# Shaping a nanobody against a DUF493 protein

A tyrosine lies just short of the end of the target chain, a DUF493 domain-containing protein from Xanthomonadales. Around it are a helix, a sheet and several loops, which together form the site for a nanobody binder. All structures here are modeled, and every effect on binding is a prediction drawn from them.

The target sequence: MSAETGTDGESAQGLVFPSNHVLIAMGPADDEFRAGLLAALEQAGARRTEAAIDHRYSRTGRYQSVHVEVYVESREELEALYAVIKAHPGVVYRL

The starting nanobody: QVQLQESGGGLVQPGGSLRLSCAASGTYILGKLLGWYRQAPGKERELVASILNEFMINYAESVEGRFTISRDNVKNTLYLQMNSLKPEDTAMYYCRDGMQDSWGQGTQVTVSS

Backbone model:
Amino acid sequence: MSAETGTDGESAQGLVFPSNHVLIAMGPADDEFRAGLLAALEQAGARRTEAAIDHRYSRTGRYQSVHVEVYVESREELEALYAVIKAHPGVVYRL
Amino acid sequence: QVQLQESGGGLVQPGGSLRLSCAASGTYILGKLLGWYRQAPGKERELVASILNEFMINYAESVEGRFTISRDNVKNTLYLQMNSLKPEDTAMYYCRDGMQDSWGQGTQVTVSS
């Protein structure tokens, strides 16, 4: 987030809730992976903000990172959404 | 072009500690899947630890509880804190960006009495 700890609204040591948070997931560089991930998050109750979905491709084009901003009211809610990401087919959690 | 430079390796006694660093240039490391791998002589390269964010950290079973992966976004640097080192941790350690398909030169860690 910021260059130092304890910045307003967000920090490396703790998140402030409620807040907007950018979920990040990495997987195959196809549109179906991205669409399926977004659908899984929606089905799990993710409350997407109006921010545009951002995605970026790996150097060889084999993978993409998908960035989805959501509104969350608690750490437990955020953790549940990351559990959905971790379980989603094709998500690369390990190198 | 993203470049990753490993450092911090060395010779250490069993039970000792080392902190490896991986300095990144050409991009910010925030939001990237980063990891440490190691390769001992005659063995395949294996994942040691990876981090995407505080919610998505993974450790190899053999190092869990002893090693801690972290990053400093200000210094644009990935770290691996290695405690309670054992001879079986002896290896060349590599930093990797999951969006890159190449490896650096690595930093040697040798645990010997």
């Amino acid at each position: 987030m910021s260059a130092e700890t304890g910045t307003d609204g967000e920090s490396a040591q703790g998140l402030v809730f409620p807040s907007n948070h950018v979920l990040i997931a990495m997987g195959p560089a196809d549109d179906e992976f991205r669409a399926g991930l977004l659908a899984a998050l929606e089905q799990a109750g993710a409350r997407r903000t109006e921010a545009a979905i951002d995605h970026r491709y790996s150097r060889t084009g084999r993978y993409q990172s998908v960035h989805v901003e959501v509104y969350v009211e608690s750490r437990e809610e955020l953790e549940a959404l990351y559990a959905v990401i971790k379980a989603h087919p094709g998500v690369v959690y390990r190198l | 072009q993203v470049q990753l430079q490993e450092s911090g390796g060395g010779l250490v006694q069993p039970g000792g500690s080392l902190r490896l660093s991986c300095a990144a240039s050409g991009t910010y490391i925030l939001g990237k899947l980063l990891g440490w791998y190691r390769q001992a002589p005659g063995k395949e390269r294996e994942l040691v630890a990876s981090i995407l964010n505080e919610f998505m950290i993974n450790y190899a079973e053999s190092v869990e509880g002893r090693f801690t992966i972290s990053r400093d976004n200000v210094k644009n640097t990935l770290y691996l804190q290695m405690n309670s080192l054992k001879p079986e941790d002896t290896a060349m350690y590599y930093c990797r960006d999951g969006m890159q398909d190449s490896w650096g030169q690595g930093t040697q860690v040798t645990v010997s009495s």

Numbering runs sequentially along each chain, without an antibody scheme. That tyrosine is the target's Y93, followed by R94 and the terminal L95. Binder L33, Y37, L47, S50 and N58 meet this tail. Binder N53 through M56, in CDR2, lie along the helix carrying Y82, while CDR3 reaches the target loop around R59. Each candidate makes one or more swaps in the binder and is compared with the best design so far.

## Across the binding loops

What happens with L34->E, F55->Y and D101->W together? The candidate scores below the starting design. Binder F55 had packed against target L78, E79 and Y82, while L34 had no stable partner and D101 only grazed R59. The variant cannot be placed reliably on the target, so no one swap can be blamed.

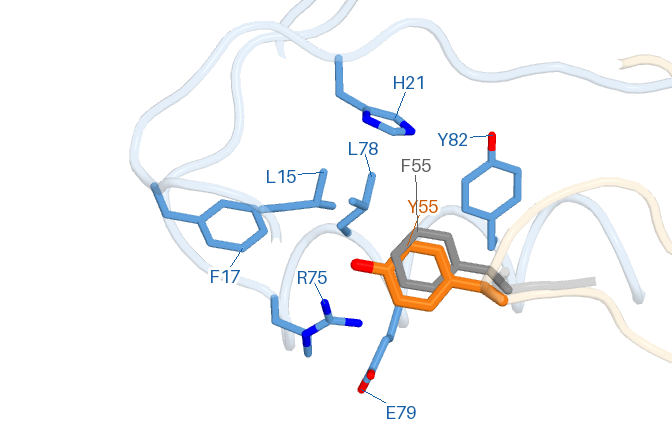
F55->Y, laid onto the earlier design's pose near target L78, E79 and Y82, with the old side chain gray, the new one orange and target residues blue. Each close-up shows one of several predicted models, with close polar atoms joined by dashes; the text goes by what most predictions agree on, which may be fewer bonds.

How do G31->Y, L34->R and G98->R fare? They also score below the start. The binder's two glycines had only brushed target I24 and L95. Large side chains there could crowd the interface or restrict the loops, but with no dependable pose the cause remains open.

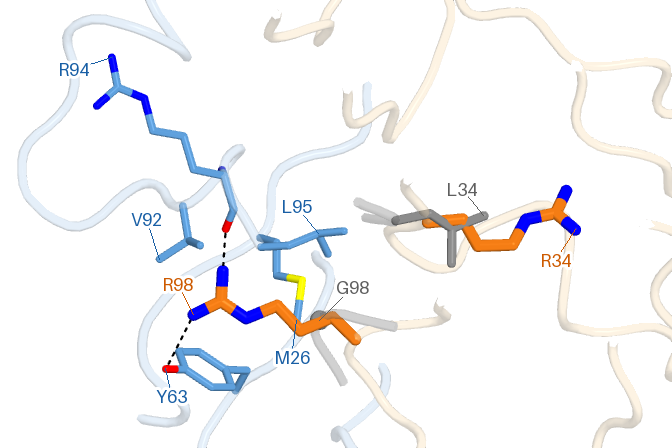
G98->R and L34->R, with target M26, Y63, R94 and L95.

And L30->Y, M56->L and N58->Y? This candidate scores far above the start and becomes the best design so far, carrying all three swaps forward. Binder position 30, previously without a steady contact, now rests on target I24. Binder Y58 adds R94 to its contact with Y93, and L56 keeps Y82 and Y93 while trading I85 for K86. Binder L47 and S50 also pack against L95, and S50 hydrogen-bonds to its backbone. The new rings plausibly cover more nonpolar surface, though the credit belongs to the group.

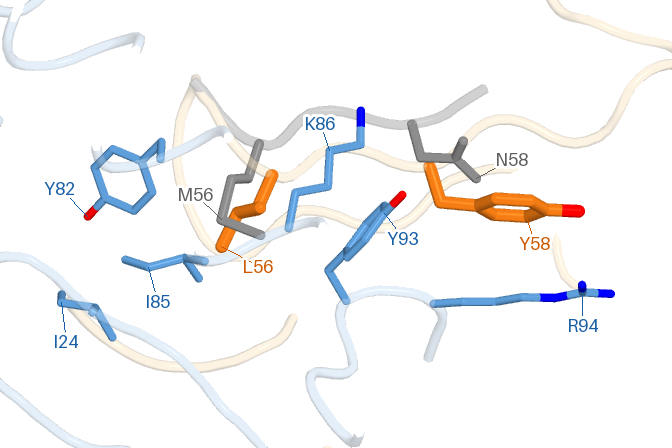
M56->L and N58->Y, with target Y82, I85, K86, Y93 and R94.

## The sheet and the tail

What follows from Y30->M, L52->V and D101->S? The result scores far below the best design so far. Binder M30 fails to keep the tyrosine's contact with target I24. V52 still touches I24 but exchanges A25 for M26 and Y93, and S101 stays at the fringe of R59. Binder S50 and R96 let go of L95. Losing the ring on I24 may matter, but these swaps are not separated.

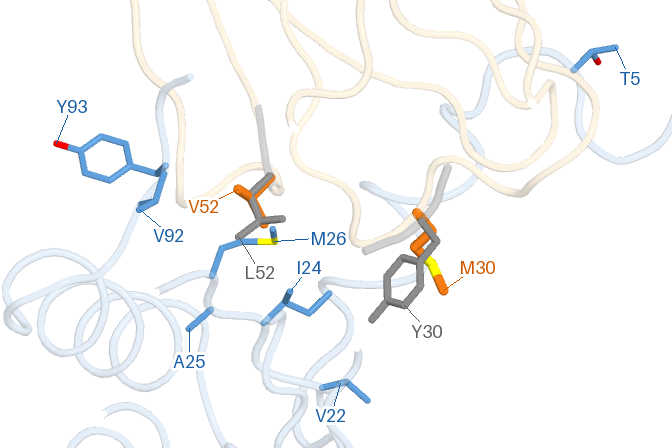
L52->V and Y30->M, with target I24, A25, M26 and Y93.

What does L34->W do alone? It scores far below the best design so far. The leucine hardly reached target L95, and the tryptophan finds no steady partner. Binder L33 picks up R94, but Y30 leaves I24, and both L47's packing and S50's hydrogen bond to L95 disappear. The large ring probably disturbs its neighbors within the binder.

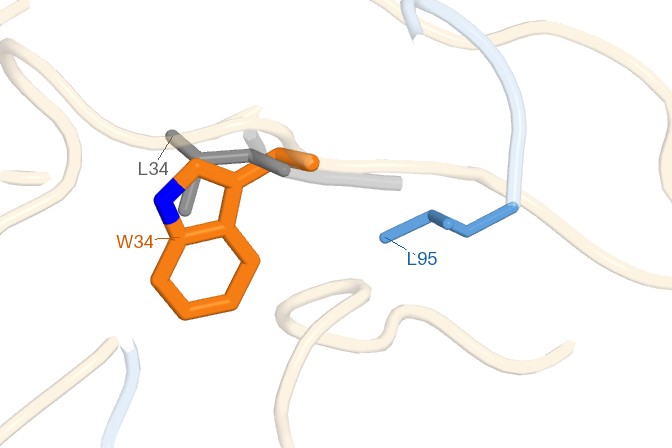
L34->W, with target L95.

What about G98->V? Its score is about level with the best design so far, and the swap is not kept. Valine packs against target L95, which glycine only skimmed, while binder S50 and R96 lose their hold on that same residue. The gain and the losses may simply cancel.

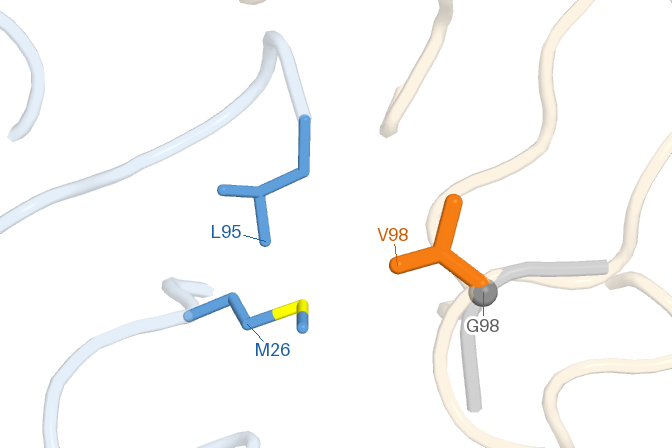
G98->V, with target M26 and L95.

How does the pocket among target M26, Y93 and L95 respond to L33->F? The candidate scores far below the best design so far. Phenylalanine keeps the leucine's partners and adds V92 and R94, yet binder Y30 comes off I24 and S50 off L95. A likely reading is that the rigid ring wedges the surfaces out of alignment. A residue can touch more of the target while the whole design fits less well.

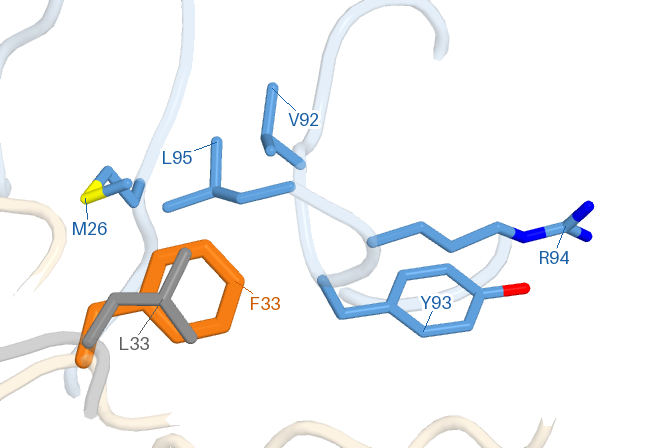
L33->F, with target M26, V92, Y93, R94 and L95.

And the same exchange in CDR2, L52->F? It too scores far below the best design so far. The ring extends the leucine's packing on target I24 and A25 to M26, but binder Y30 loses I24, and E54 loses its salt bridge to R75. Extra bulk against the sheet seems to displace other contacts.

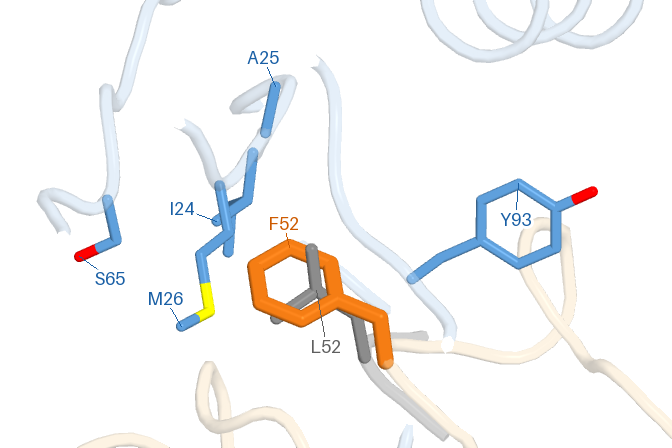
L52->F, with target I24, A25 and M26.

What comes of S50->V, G98->P and D101->N? They score far below the best design so far, with no trustworthy pose. Binder S50 had hydrogen-bonded to the backbone of target Y93 and L95, whereas positions 98 and 101 made only glancing contacts. Valine lacks the serine's hydroxyl and proline constrains a loop, so either could contribute.

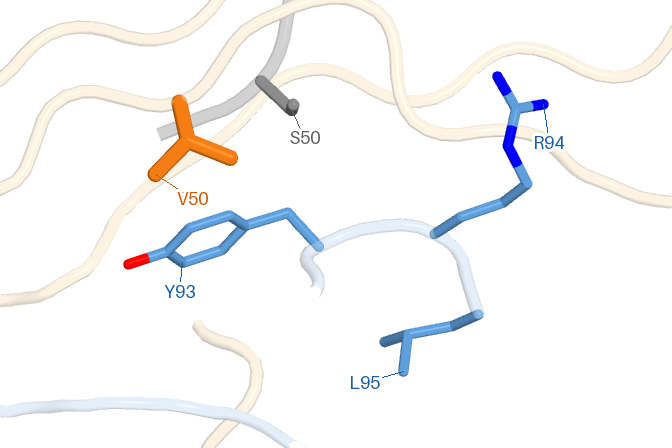
S50->V, with target Y93, R94 and L95.

What does S50->K do by itself? Again the score falls far below the best design so far, and no reliable pose emerges. Lysine can donate hydrogen bonds, but it is much too long to copy serine's close approach to the target backbone. It would also bring positive charge near target R94. Both serine replacements suggest a need for a small polar group.

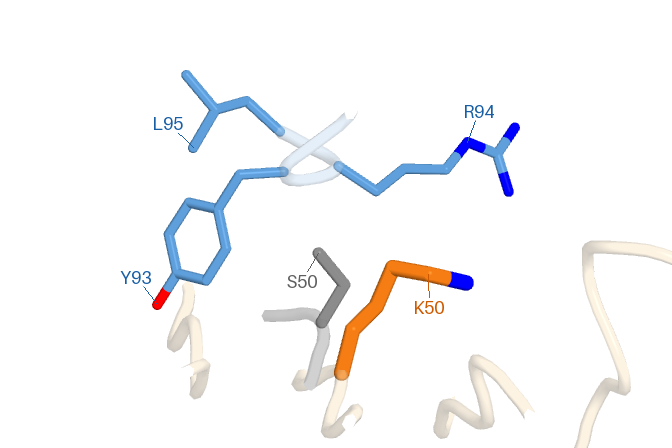
S50->K, with target Y93, R94 and L95.

How does Y58->T turn out? It scores far below the best design so far. The binder's tyrosine had lain against target Y93 and R94, and with threonine the complex has no settled arrangement. An aromatic face suits both a neighboring ring and an arginine, and the short, branched threonine probably cannot span them.

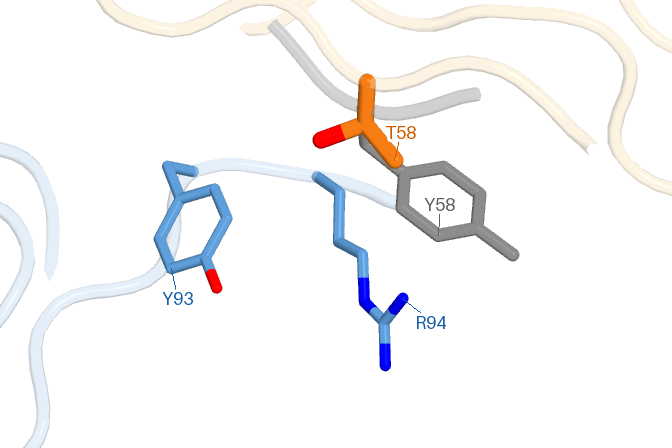
Y58->T, with target Y93 and R94.

## Charged and polar edges

What happens when K32->D reverses a charge in CDR1? The candidate scores above the best design so far and takes its place. The lysine had no stable contact, whereas aspartate forms a salt bridge with target R56. Binder M99 gains R56 and S65, and D101 settles against T60. Charge pairing is the likely benefit, and it comes even though binder L47 and S50 release L95.

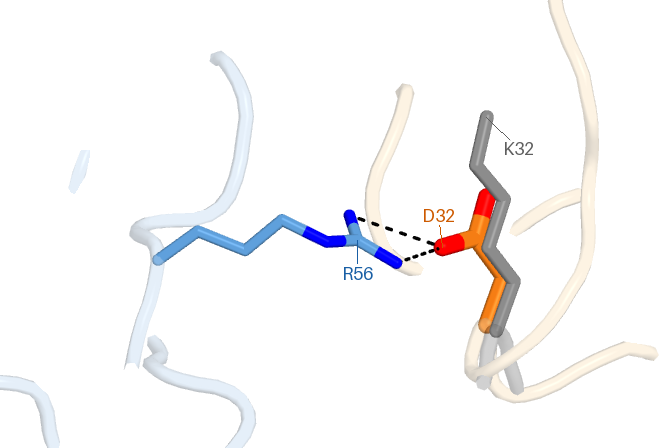
K32->D, with target R56.

With D32 in place, how does L52->Y do? It scores below the best design so far. Tyrosine keeps target I24 and A25, adds M26, and hydrogen-bonds to the backbone of M26 and V92. Binder L33 and R96 gain contacts too. These additions do not explain the drop, although phenylalanine's result also suggests that a ring is too bulky here.

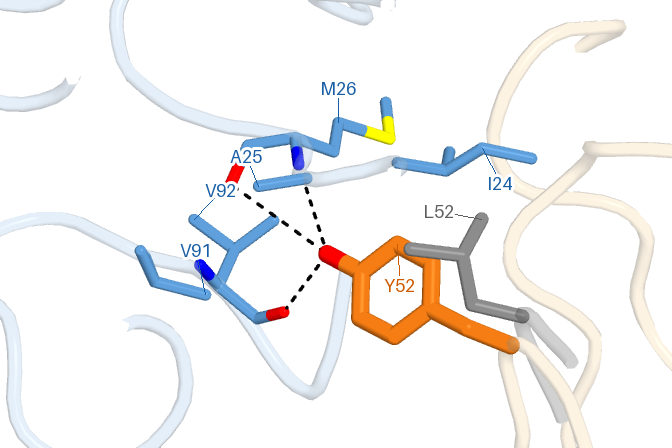
L52->Y, with target I24, A25, M26 and V92.

What about N53->D, Y58->N and Q100->E? Together they score below the best design so far. Binder D53 preserves the hydrogen bond and packing with target Y82, and N58 still touches Y93 and R94, with a smaller side chain. E100 trades a backbone hydrogen bond to R59 for a salt bridge with target R56. Meanwhile, binder E54 loses R75 and L56 loses Y93. The new charge pair does not rescue the set, and the individual costs are unknown.

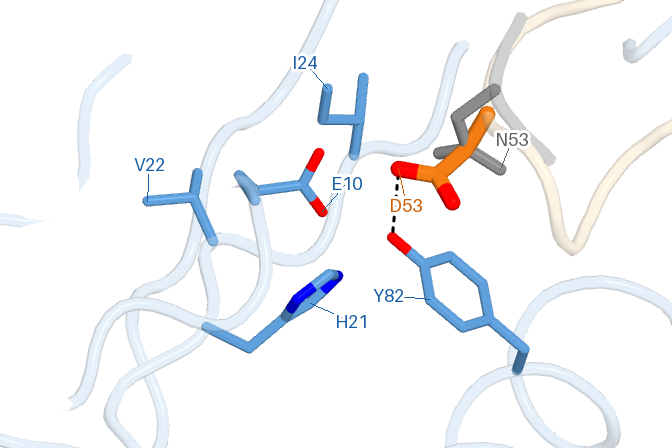
N53->D, with target H21, V22, I24 and Y82.

## The helix and the surrounding loops

What does F55->Y do without companions? It scores roughly the same as the best design so far, so phenylalanine stays. Tyrosine holds target L78 and Y82 but gives up R75 and E79, and binder E54's salt bridge to R75 goes too. Either ring appears to serve on this helix, and that salt bridge seems dispensable here.

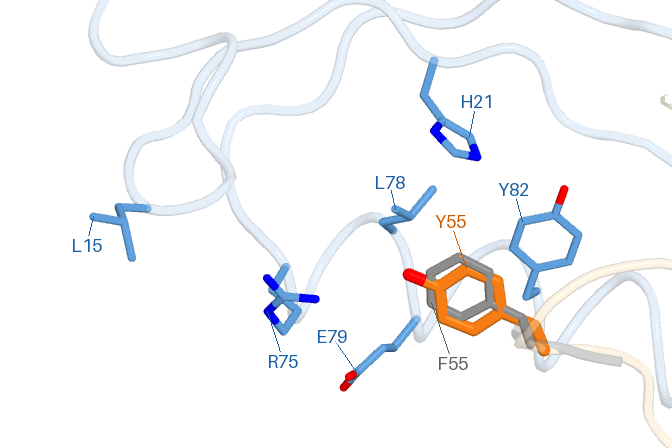
F55->Y, with target R75, L78, E79 and Y82.

Where do L33->I, N53->L and G98->Y lead? The candidate lands far below the best design so far, without a credible pose. Leucine cannot make binder N53's side-chain hydrogen bond to target Y82, isoleucine reshapes the contact with M26, Y93 and L95, and tyrosine adds bulk where glycine just grazed the target. Any of these could be responsible.

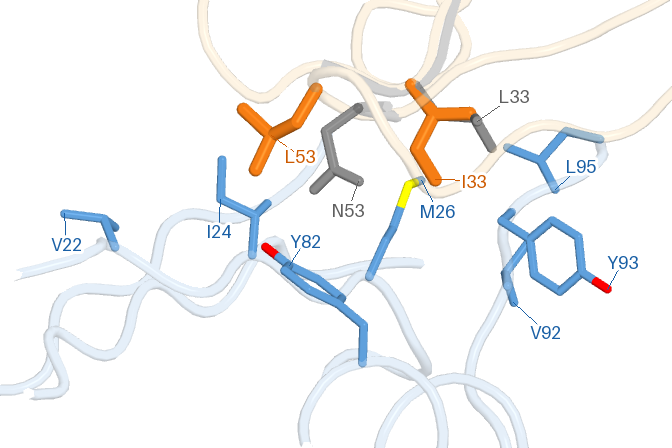
L33->I and N53->L, laid onto the earlier design's pose, with target M26, Y82, Y93 and L95.

And D101->Q? The score is essentially unchanged from the best design so far, and aspartate remains. Glutamine keeps the packing on target T60 and adds hydrogen bonds to T60 and S58, while binder L47 and M99 gain L95 and Y57. Hydrogen bonds at an interface edge often just replace bonds to water, which may be why they bring no clear advantage.

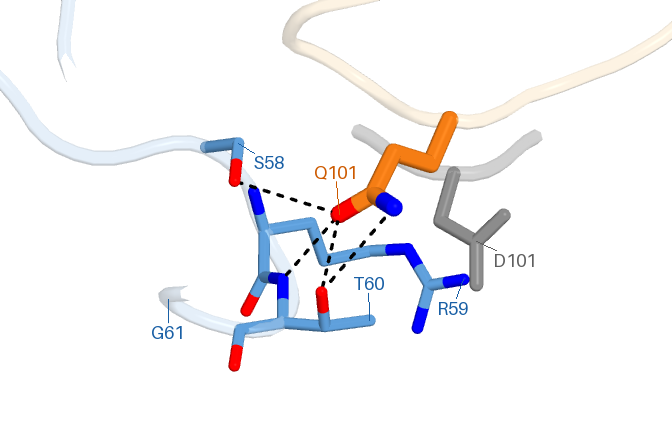
D101->Q, with target S58, R59 and T60.

How do L33->I, G98->L and Q100->R perform? They score below the best design so far. Binder I33 keeps target M26 and Y93 but trades L95 for V92, while L98 packs on M26, Y63 and L95. R100 loses the backbone hydrogen bond to target R59 and brings positive charge toward an arginine-rich region. That could offset the added packing, though no swap is isolated.

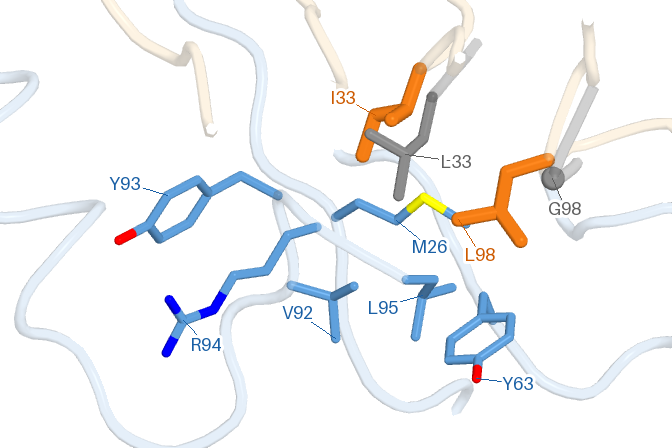
L33->I and G98->L, with target M26, Y63, V92, Y93 and L95.

What do L52->I, L56->M and G98->A yield? This candidate scores above the best design so far, and all three swaps are kept. Binder I52 holds target I24 but drops A25. M56, the starting residue restored, adds I85 to Y82, K86 and Y93, while A98 touches the target as lightly as glycine did. Binder L47 regains L95, and F55's backbone hydrogen-bonds to K86. Flexible methionine may fit the helix more closely, but the gain cannot be assigned to one swap.

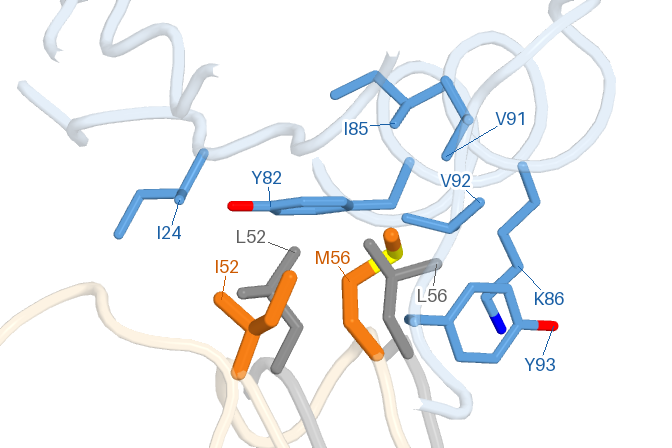
L56->M and L52->I, with target I24, Y82, I85, K86 and Y93.

## The whole interface

That candidate is the overall best. It scores far above the start, has a confidently predicted interface, and carries L30->Y, K32->D, L52->I, N58->Y and G98->A.

Its sequence: QVQLQESGGGLVQPGGSLRLSCAASGTYIYGDLLGWYRQAPGKERELVASIINEFMIYYAESVEGRFTISRDNVKNTLYLQMNSLKPEDTAMYYCRDAMQDSWGQGTQVTVSS

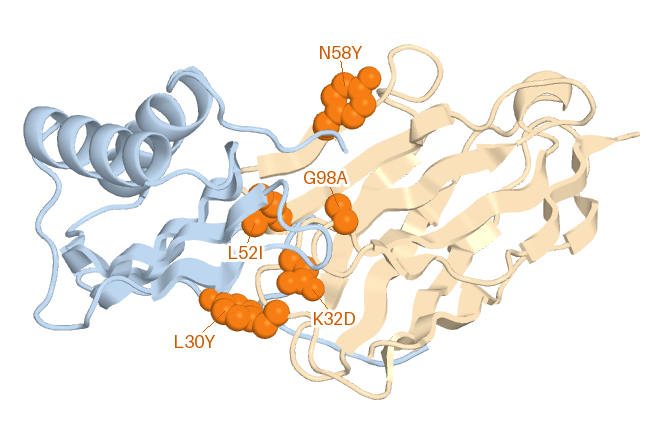
The final complex, with the target pale blue, the binder pale orange and side chains that differ from the start as orange spheres.

The predictions favor a closely fitted nonpolar center. Binder L33 sits among target M26, Y93 and L95, and Y58 covers Y93 and R94. Y30 and a medium-sized aliphatic residue at binder position 52 share target I24; every modeled loss of that Y30 contact accompanies a large drop. Along the helix, binder position 55 accepts phenylalanine or tyrosine, with M56 packing beside it.

The favored polar partners are a small serine at binder position 50 for the backbone of target Y93, and an acid at position 32 for target R56. The best design also retains hydrogen bonds from binder Y37 to the L95 backbone and from N53 to Y82. Alanine at binder position 98 belongs to the best combination, while extra hydrogen bonds from position 101 bring no clear predicted gain.

The predictions argue against aromatic rings at binder positions 33 and 52, tryptophan at 34, lysine at 50 and threonine at 58. On this target, they favor an added contact only when the surrounding fit can accommodate it.